Substitutions in a nanobody designed against a nuclear transport factor 2 family protein

Target, from a Planococcus species: MAIMKTRDFFEQVNQAFLDNDTSFIKENVTEDVVWTMAGEGVIRGKTAFVEFMEKMGMGDDRDGTLTIDNIITEGPQTAVIGKMTGTMEGTMKTYLYCDIYLLDEQQNGKIKELTSFVTEMKE

Starting nanobody (VHH): QVQLVESGGGLVQPGGSLRLSCAASGFKLREHGMSWVRQAPGEGFEWVSSIGVDGTKDDGDSAKGRFTTSRDDAKNTLYLQMSNLQPEDTGVYYCATPPHRRFFPGFASWGQGTQVTVSS

The two are predicted to dock like this:
């Protein structure tokens, strides 16, 4: 049975990243989750995923935003496309992102894979 | 442009020491959380240590008691002092800074890495 996740679920995931809410992520990823940062590297397993989220998210809690512009779903895969803003050196920077989720139908739609593409928008 | 350049890696015997450097340009190091991350051959990334904007340090289990993260704001440089190195510490070491609140997916600035090899 295909598990469909709504826009609200992906907004909750994004909010968990913004809030550093590791409890939500722990409940919604598989033990063997794989996170691929395209062009950079790979994080393997729930423990490492949560640790990176927690430890690498030590940035300033300024006026950043994280929005969803579009969602494209094919079977168990969902591409979430949007923008993130944040301030660096007094300048607001905007990034385009595409997060591709693969959901595990046998684990009630927990995230099994996440592949992230990010690029900075230049004016 | 934001750039991070790691250096100071090399070949060392077990029990040895190295100091890694990460020179930053295009932004002020002290205004961001900074992390050291490593990747062993054939493995995924492992978080090593972090230093927050306020100077608060957090070390991973593999680093506790052996590695010290520090920064020099005047030189805009992050350091990792490693001691009592073991073969399990072999890998490429990166410094990284996530943009602010959202750590994932994939928009941290990363250096090119510096190789640390611990071999007898």
């Amino acid at each position: 049975m295909a598990i469909m996740k709504t826009r609200d679920f992906f907004e909750q995931v994004n909010q968990a990243f913004l809030d550093n809410d590791t409890s939500f992520i722990k409940e919604n990823v598989t033990e063997d989750v794989v996170w691929t940062m395209a062009g950079e590297g790979v994080i393997r397993g729930k423990t490492a995923f949560v640790e990176f989220m927690e430890k690498m998210g030590m940035g300033d809690d300024r006026d950043g935003t994280l929005t969803i512009d579009n969602i494209i779903t094919e079977g168990p895969q969902t591409a979430v496309i949007g923008k993130m803003t944040g301030t660096m050196e007094g300048t607001m920077k905007t990034y385009l992102y595409c997060d591709i989720y693969l959901l595990d139908e046998q684990q009630n739609g927990k995230i099994k894979e996440l592949t992230s593409f990010v690029t900075e928008m230049k004016e | 442009q934001v750039q991070l350049v790691e250096s100071g890696g090399g070949l060392v015997q077990p029990g040895g020491s190295l100091r890694l450097s990460c020179a930053a340009s295009g932004f002020k190091l002290r205004e961001h959380g900074m992390s050291w991350v490593r990747q062993a051959p054939g493995e995924g990334f492992e978080w090593v240590s972090s230093i927050g904007v306020d100077g608060t340090k957090d070390d991973g289990d593999s680093a506790k008691g052996r590695f010290t993260t520090s920064r020099d704001d005047a030189k805009n440089t992050l350091y990792l002092q490693m001691s009592n190195l073991q073969p399990e510490d072999t890998g490429v070491y990166y410094c990284a800074t996530p943009p602010h609140r959202r750590f994932f997916p994939g928009f941290a600035s990363w250096g090119q890495g510096t190789q640390v090899t611990v071999s007898s």

The site on the target combined a hydrophobic surface (Phe17, Trp35, Met37, Phe52, Met56), strand residues Met84, Met88 and Tyr95, and charges at Lys55, Glu89 and Asp99. In the starting model, the nanobody's framework residues Val37, Phe45 and Trp47 gathered around target Phe52. CDR1 met Met88, CDR2 met Lys55, and CDR3 spanned the hydrophobic surface and the strands. Numbering is sequential along each chain and follows no antibody scheme.

All structures and outcomes were computed rather than measured, with each effect inferred from how a predicted interface was rated. Each step substituted nanobody residues in the best design so far, called the reference, and was compared with it.

1. Serine 50 to isoleucine, aspartate 58 to glutamate and arginine 101 to histidine together ranked far worse than the starting design, which remained the reference. Asp58 had formed a salt bridge with target Lys55, while Ser50 and Arg101 had only grazed the target. The variant could not be placed reliably, so its contacts offered no explanation.

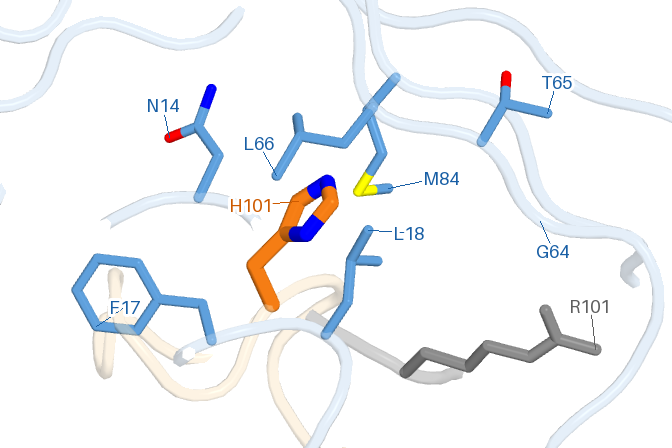
Arginine 101 to histidine, overlaid on the earlier pose, with the old side chain gray, the new one orange and target residues including Phe17, Leu18 and Leu66 blue. The close-ups each come from a single predicted structure, whose polar contacts are dashed; a bond that most other predictions lack is treated as absent in the text.

2. Proline 99 to leucine with glycine 106 to arginine was predicted to strengthen binding and became the reference. Neither position had held a steady contact. Leu99 now lay against target Tyr95, and Arg106 reached along target Phe17, Trp35 and Ser116 to form a salt bridge with Asp99. A long, positively charged side chain plausibly suited an acid among aromatic residues, although the two substitutions were not separated.

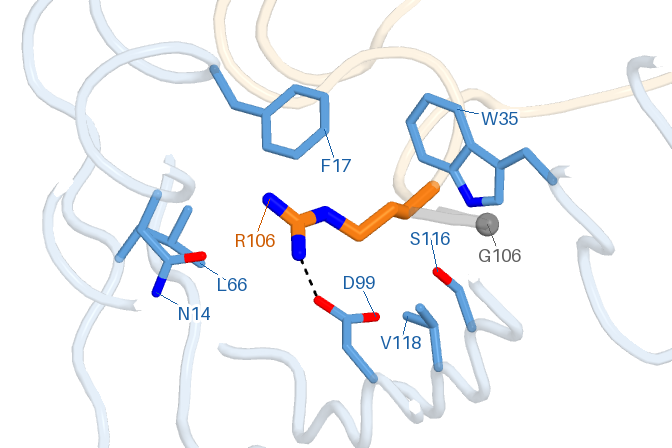
Glycine 106 to arginine, with target Phe17, Trp35, Asp99 and Ser116.

3. Histidine 32 to valine, arginine 101 to valine and proline 105 to glutamate scored far below the reference and were dropped. His32 had contacted target Met88 and Glu89, Arg101 the Gly57 to Gly59 loop, and Pro105 Trp35 and Met37. No dependable pose emerged. A charge beside those last, nonpolar residues may have been costly, but this was not tested alone.

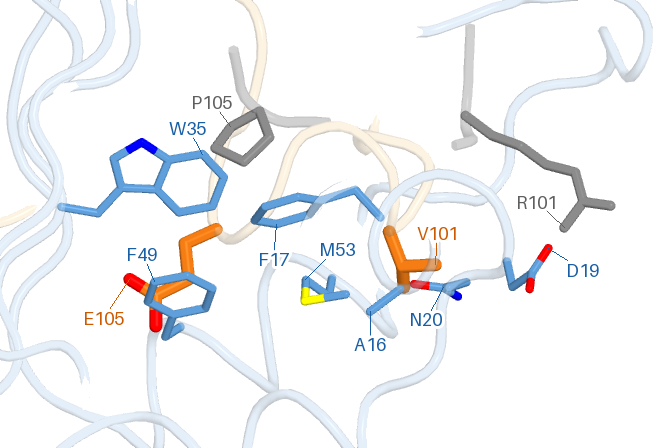
Proline 105 to glutamate and arginine 101 to valine, overlaid on the earlier pose, with target Phe17, Trp35 and Met53.

4. Arginine 102 to glycine ranked better and was carried forward. The arginine had touched target Leu18 and Arg62 and hydrogen-bonded to the Leu18 backbone. Gly102 instead made a backbone-to-backbone hydrogen bond with target Gly57. Removing a bulky cation from beside another arginine may have let the loop settle. Elsewhere, Arg106 gained target Val118, while Leu99 lost Tyr95.

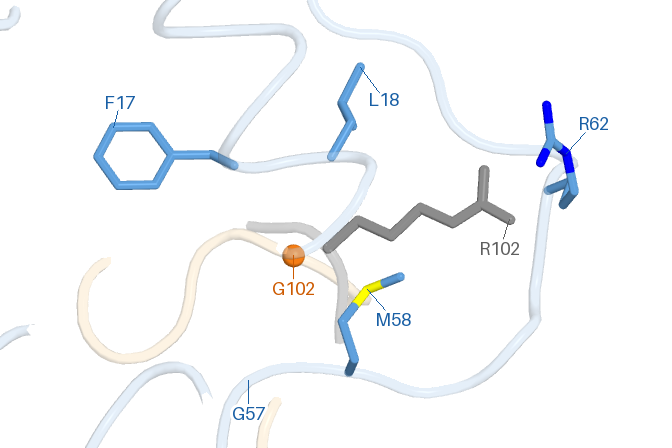
Arginine 102 to glycine, with target Leu18, Gly57 and Arg62.

5. With histidine 32 to leucine and glycine 102 to leucine, the modelled interaction got weaker, and neither was kept. Leu32 gave up the histidine's contact with target Met88. Leu102 reached target Leu18 but lacked the backbone bond to Gly57. Nanobody Phe27 also left Met88, so the new hydrophobic contact apparently did not repay the losses.

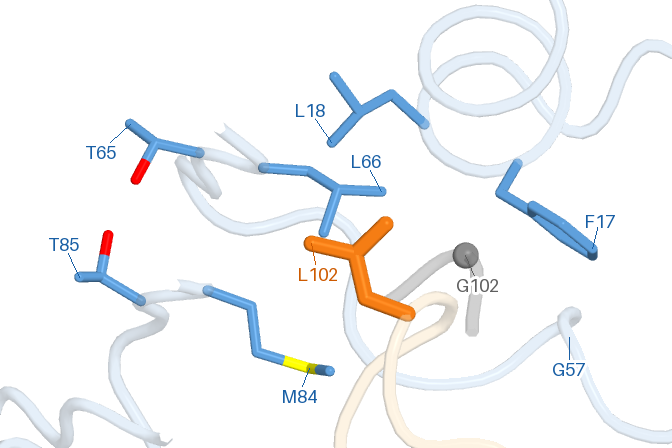
Glycine 102 to leucine, with target Phe17, Leu18 and Gly57.

6. Lysine 28 to threonine with valine 53 to lysine scored about level with the reference, which was retained. Position 28 brushed target Glu89 before and after, and Lys53 came only marginally within reach of target Asp60, forming no salt bridge. Nanobody Phe27 and His32 lost target Met88 without evident cost.

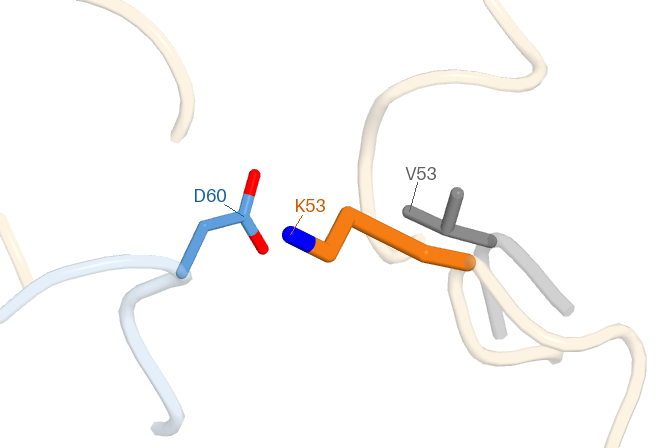
Valine 53 to lysine, with target Asp60.

7. Aspartate 58 to asparagine, glycine 102 to aspartate and phenylalanine 103 to valine were predicted to weaken binding greatly and were discarded. The original residues had supplied, respectively, the salt bridge to target Lys55, the backbone bond to Gly57 and a hydrophobic contact with Leu66. Lost charge, flexibility or bulk could each have mattered, but the pose was too uncertain to tell.

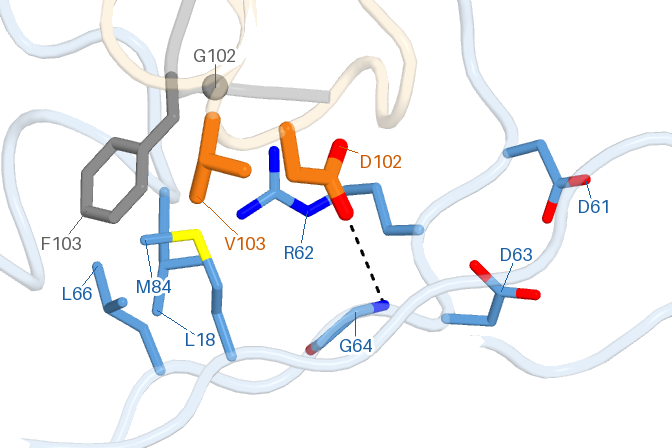
Glycine 102 to aspartate and phenylalanine 103 to valine, with target Leu18, Arg62 and Leu66.

8. Glycine 26 to serine, aspartate 58 to lysine and proline 105 to leucine ranked far worse, leaving the reference unchanged. Position 26 had been peripheral. Lys58, now carrying the same charge as target Lys55, lost that partner and lay against Met58. Leu105 exchanged target Trp35, Met37 and Ile43 for Phe52 and Met56. The nanobody shifted, possibly in response to the reversed charge or the larger side chain.

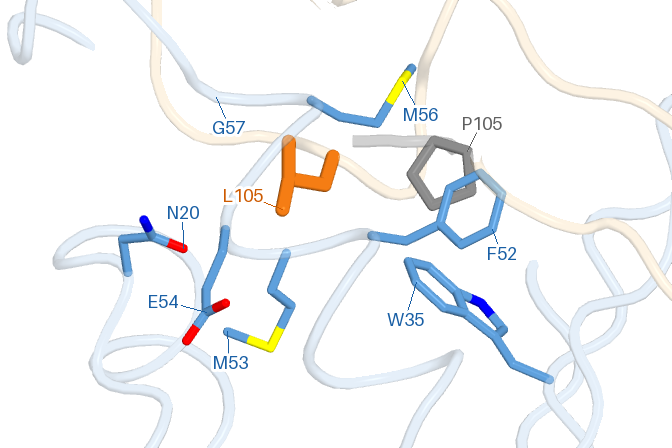
Proline 105 to leucine, with target Trp35, Phe52 and Met56.

9. The variant carrying serine 35 to alanine, phenylalanine 103 to valine and phenylalanine 104 to leucine scored far below the reference and was set aside. Ala35 kept little of the contact with target Met56, Val103 moved from Leu66 to Gly64 and Met84, and Leu104 lost Phe52 and Met56. The pose changed and framework Val37 also left Phe52 and Met56, suggesting that the smaller side chains together fitted the hydrophobic surface poorly.

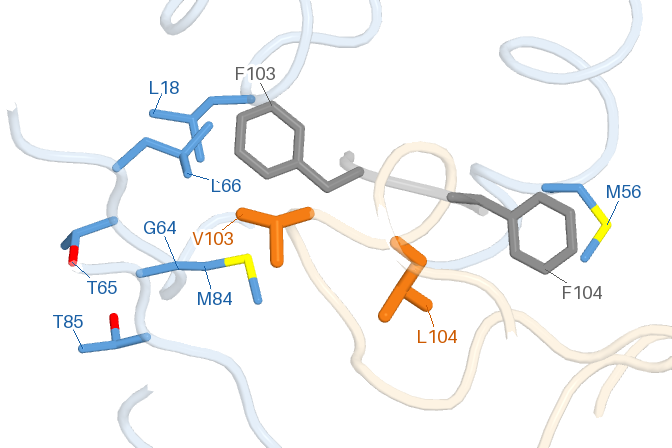
Phenylalanine 103 to valine and phenylalanine 104 to leucine, with target Met56, Leu66 and Met84.

10. After lysine 28 to arginine, serine 35 to asparagine and aspartate 58 to glycine, the modelled interaction got much weaker, and the reference stood. Arg28 gained a backbone hydrogen bond with target Glu89, and Asn35 still met Met56. Gly58, however, had no side chain to pair with target Lys55. That missing salt bridge was the most evident candidate cause, though nanobody His32 also lost Met88.

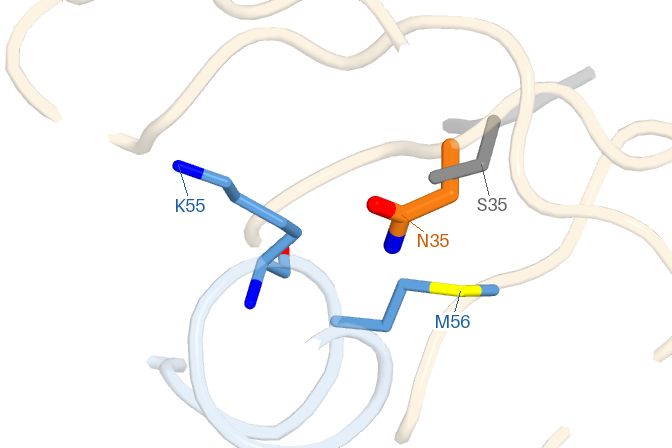
Serine 35 to asparagine, with target Lys55 and Met56.

11. Histidine 100 to aspartate, phenylalanine 104 to glycine and proline 105 to glycine ranked far worse and were not adopted. Asp100 hydrogen-bonded to the backbone of target Met88 but lost the histidine's contacts with Met84 and Tyr95. The glycines only skimmed the hydrophobic surface their predecessors had covered, and framework Phe45 left target Phe52. Adjacent glycines may also have made CDR3 too flexible.

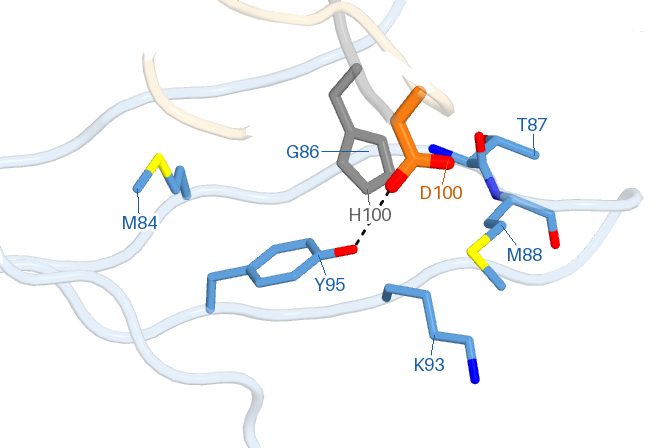
Histidine 100 to aspartate, with target Met84, Met88 and Tyr95.

12. Histidine 100 to phenylalanine left predicted binding about unchanged, and the reference stayed. The new ring kept target Gly86 and Tyr95 and traded Met84 for Thr87 and Met88. Either flat ring seemed to suit this strand surface, with no evident need for histidine's polar atoms.

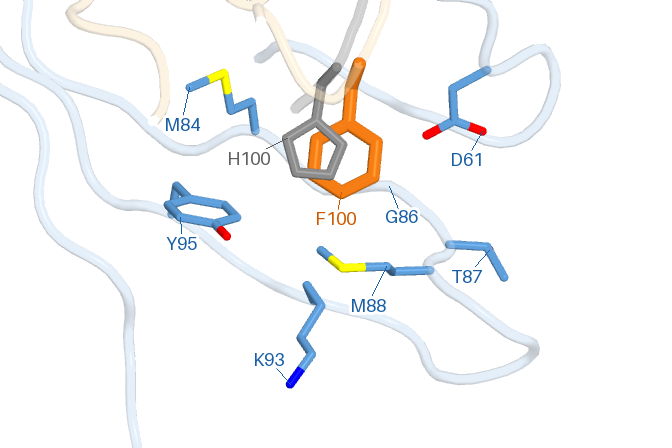
Histidine 100 to phenylalanine, with target Gly86, Thr87, Met88 and Tyr95.

13. Glycine 26 to lysine, aspartate 58 to tryptophan and histidine 100 to threonine scored far below the reference and were rejected. Gly26 had scarcely reached target Glu89, but the other substitutions removed the acid facing Lys55 and the ring lying on Met84, Gly86 and Tyr95. Either loss could have contributed; the variant had no reliable placement from which to judge.

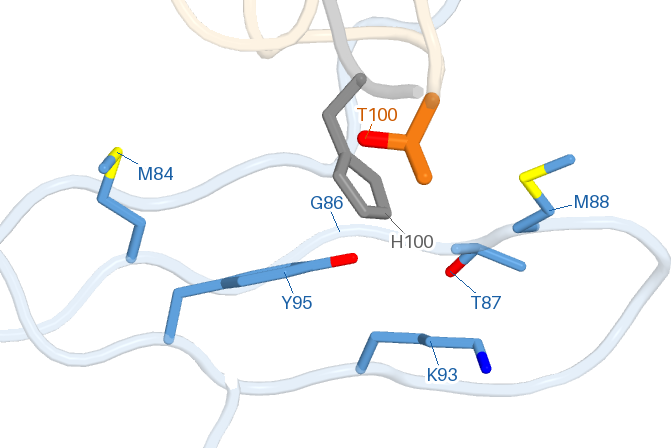
Histidine 100 to threonine, with target Met84, Gly86 and Tyr95.

14. Arginine 106 to histidine was predicted to weaken binding, so arginine was kept. His106 still touched target Trp35, Ser116 and Val118, but offered Asp99 a hydrogen bond in place of a salt bridge. Because histidine is shorter and mostly neutral, this single substitution suggested that the charge pairing mattered beyond simply filling the space.

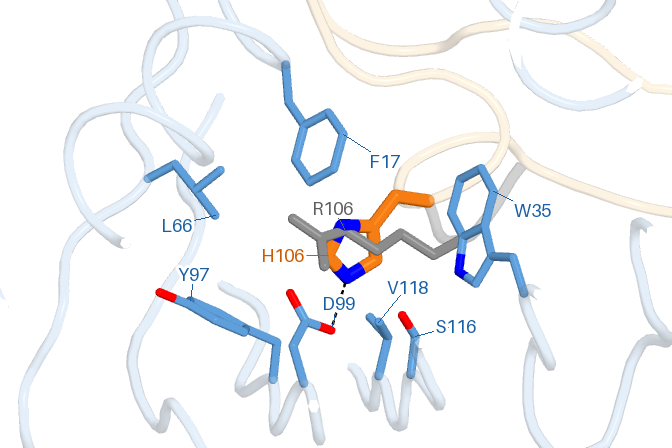
Arginine 106 to histidine, with target Trp35, Asp99, Ser116 and Val118.

15. Proline 98 to aspartate with proline 105 to isoleucine made the modelled interaction much weaker and was not carried forward. Asp98 sat loosely near target Met56, Met58 and Gly59, none of which could balance its charge. Ile105 kept target Trp35 but exchanged Met37 and Ile43 for Met56. Replacing both prolines may also have loosened the shape of CDR3.

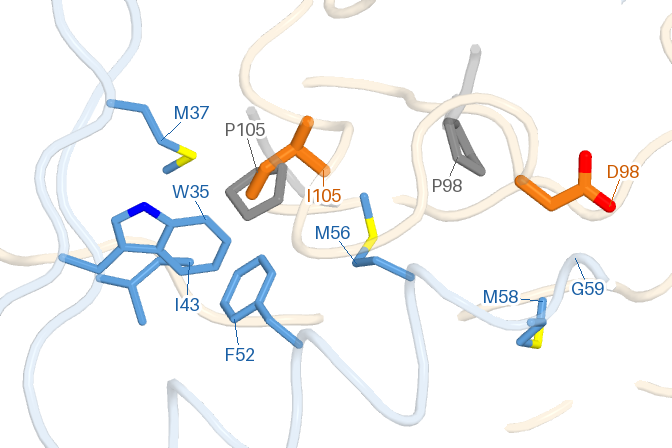
Proline 105 to isoleucine and proline 98 to aspartate, with target Trp35, Met37 and Met56.

16. Lysine 28 to threonine, histidine 100 to phenylalanine and phenylalanine 104 to glycine scored above the reference and replaced it. Thr28 made backbone and side-chain hydrogen bonds with target Glu89, and Phe100 preserved the histidine's contacts. Gly104 largely gave up target Phe52 and Met56, but nanobody Pro105 and Trp110 gained Met56, and Phe107 gained Leu66, while Val37 and Trp47 lost Met56. Removing the ring may have made room for its neighbours. Thr28 and Phe100 had appeared in neutral steps and Gly104 in a far worse one, so only the combination could be credited.

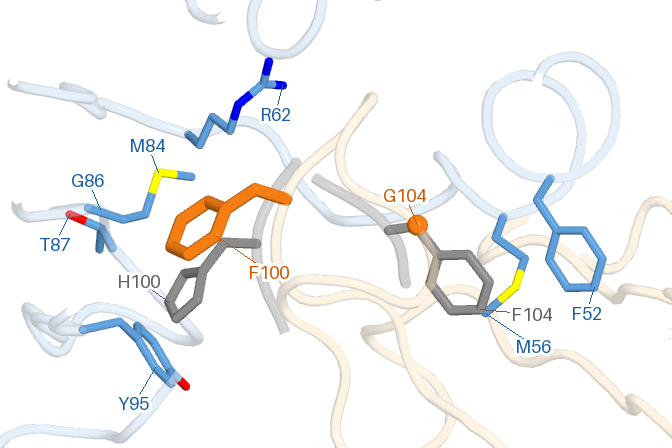
Histidine 100 to phenylalanine and phenylalanine 104 to glycine, with target Phe52, Met56, Met84 and Tyr95.

17. Glycine 52 to serine ranked about equal to the reference and was not retained. The glycine had lain at the fringe of target Met58, and the serine made no persistent contact, consistent with a position that contributed little to the interface.

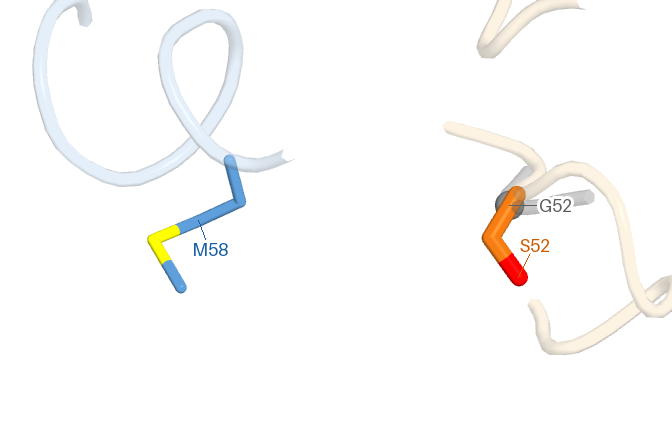
Glycine 52 to serine, with target Met58.

The best design was that of step 16, which ranked far better than the start. It carried Leu99 and Arg106 from step 2, Gly102 from step 4, and Thr28, Phe100 and Gly104 from step 16.

Final nanobody: QVQLVESGGGLVQPGGSLRLSCAASGFTLREHGMSWVRQAPGEGFEWVSSIGVDGTKDDGDSAKGRFTTSRDDAKNTLYLQMSNLQPEDTGVYYCATPLFRGFGPRFASWGQGTQVTVSS

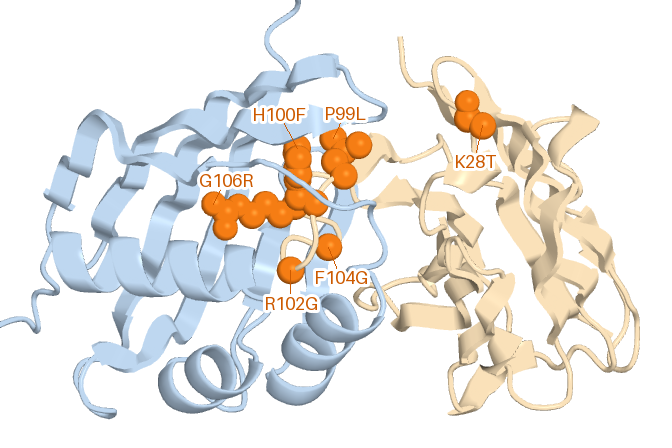
The final complex, with the target pale blue, the nanobody pale orange and side chains that differ from the start as orange spheres.

Overall, the predictions favored a broad hydrophobic interface supported by complementary charges. Nanobody Phe45 and Trp47 covered target Phe52, although neither was varied, while Phe103 and Phe107 covered Leu66 and Met84. Target Asp99 was better served by arginine than histidine at position 106. Target Lys55 appeared to want aspartate at 58, and the surface around Trp35 and Met37 proline at 105. Every variant that replaced either ranked far worse, though always alongside other substitutions.

Elsewhere in the nanobody, the predictions favored a ring, histidine or phenylalanine, at 100 against target Gly86 and Tyr95, and glycine over arginine at 102. Glycine at 104 and a threonine at 28 bonded to target Glu89 were favored in combination with Phe100, with Pro105 intact. The changes to avoid, judged mostly from combined substitutions, were breaking either salt bridge, introducing acids into CDR3, replacing Ser35 beside target Met56, shrinking Phe103 and removing Pro105.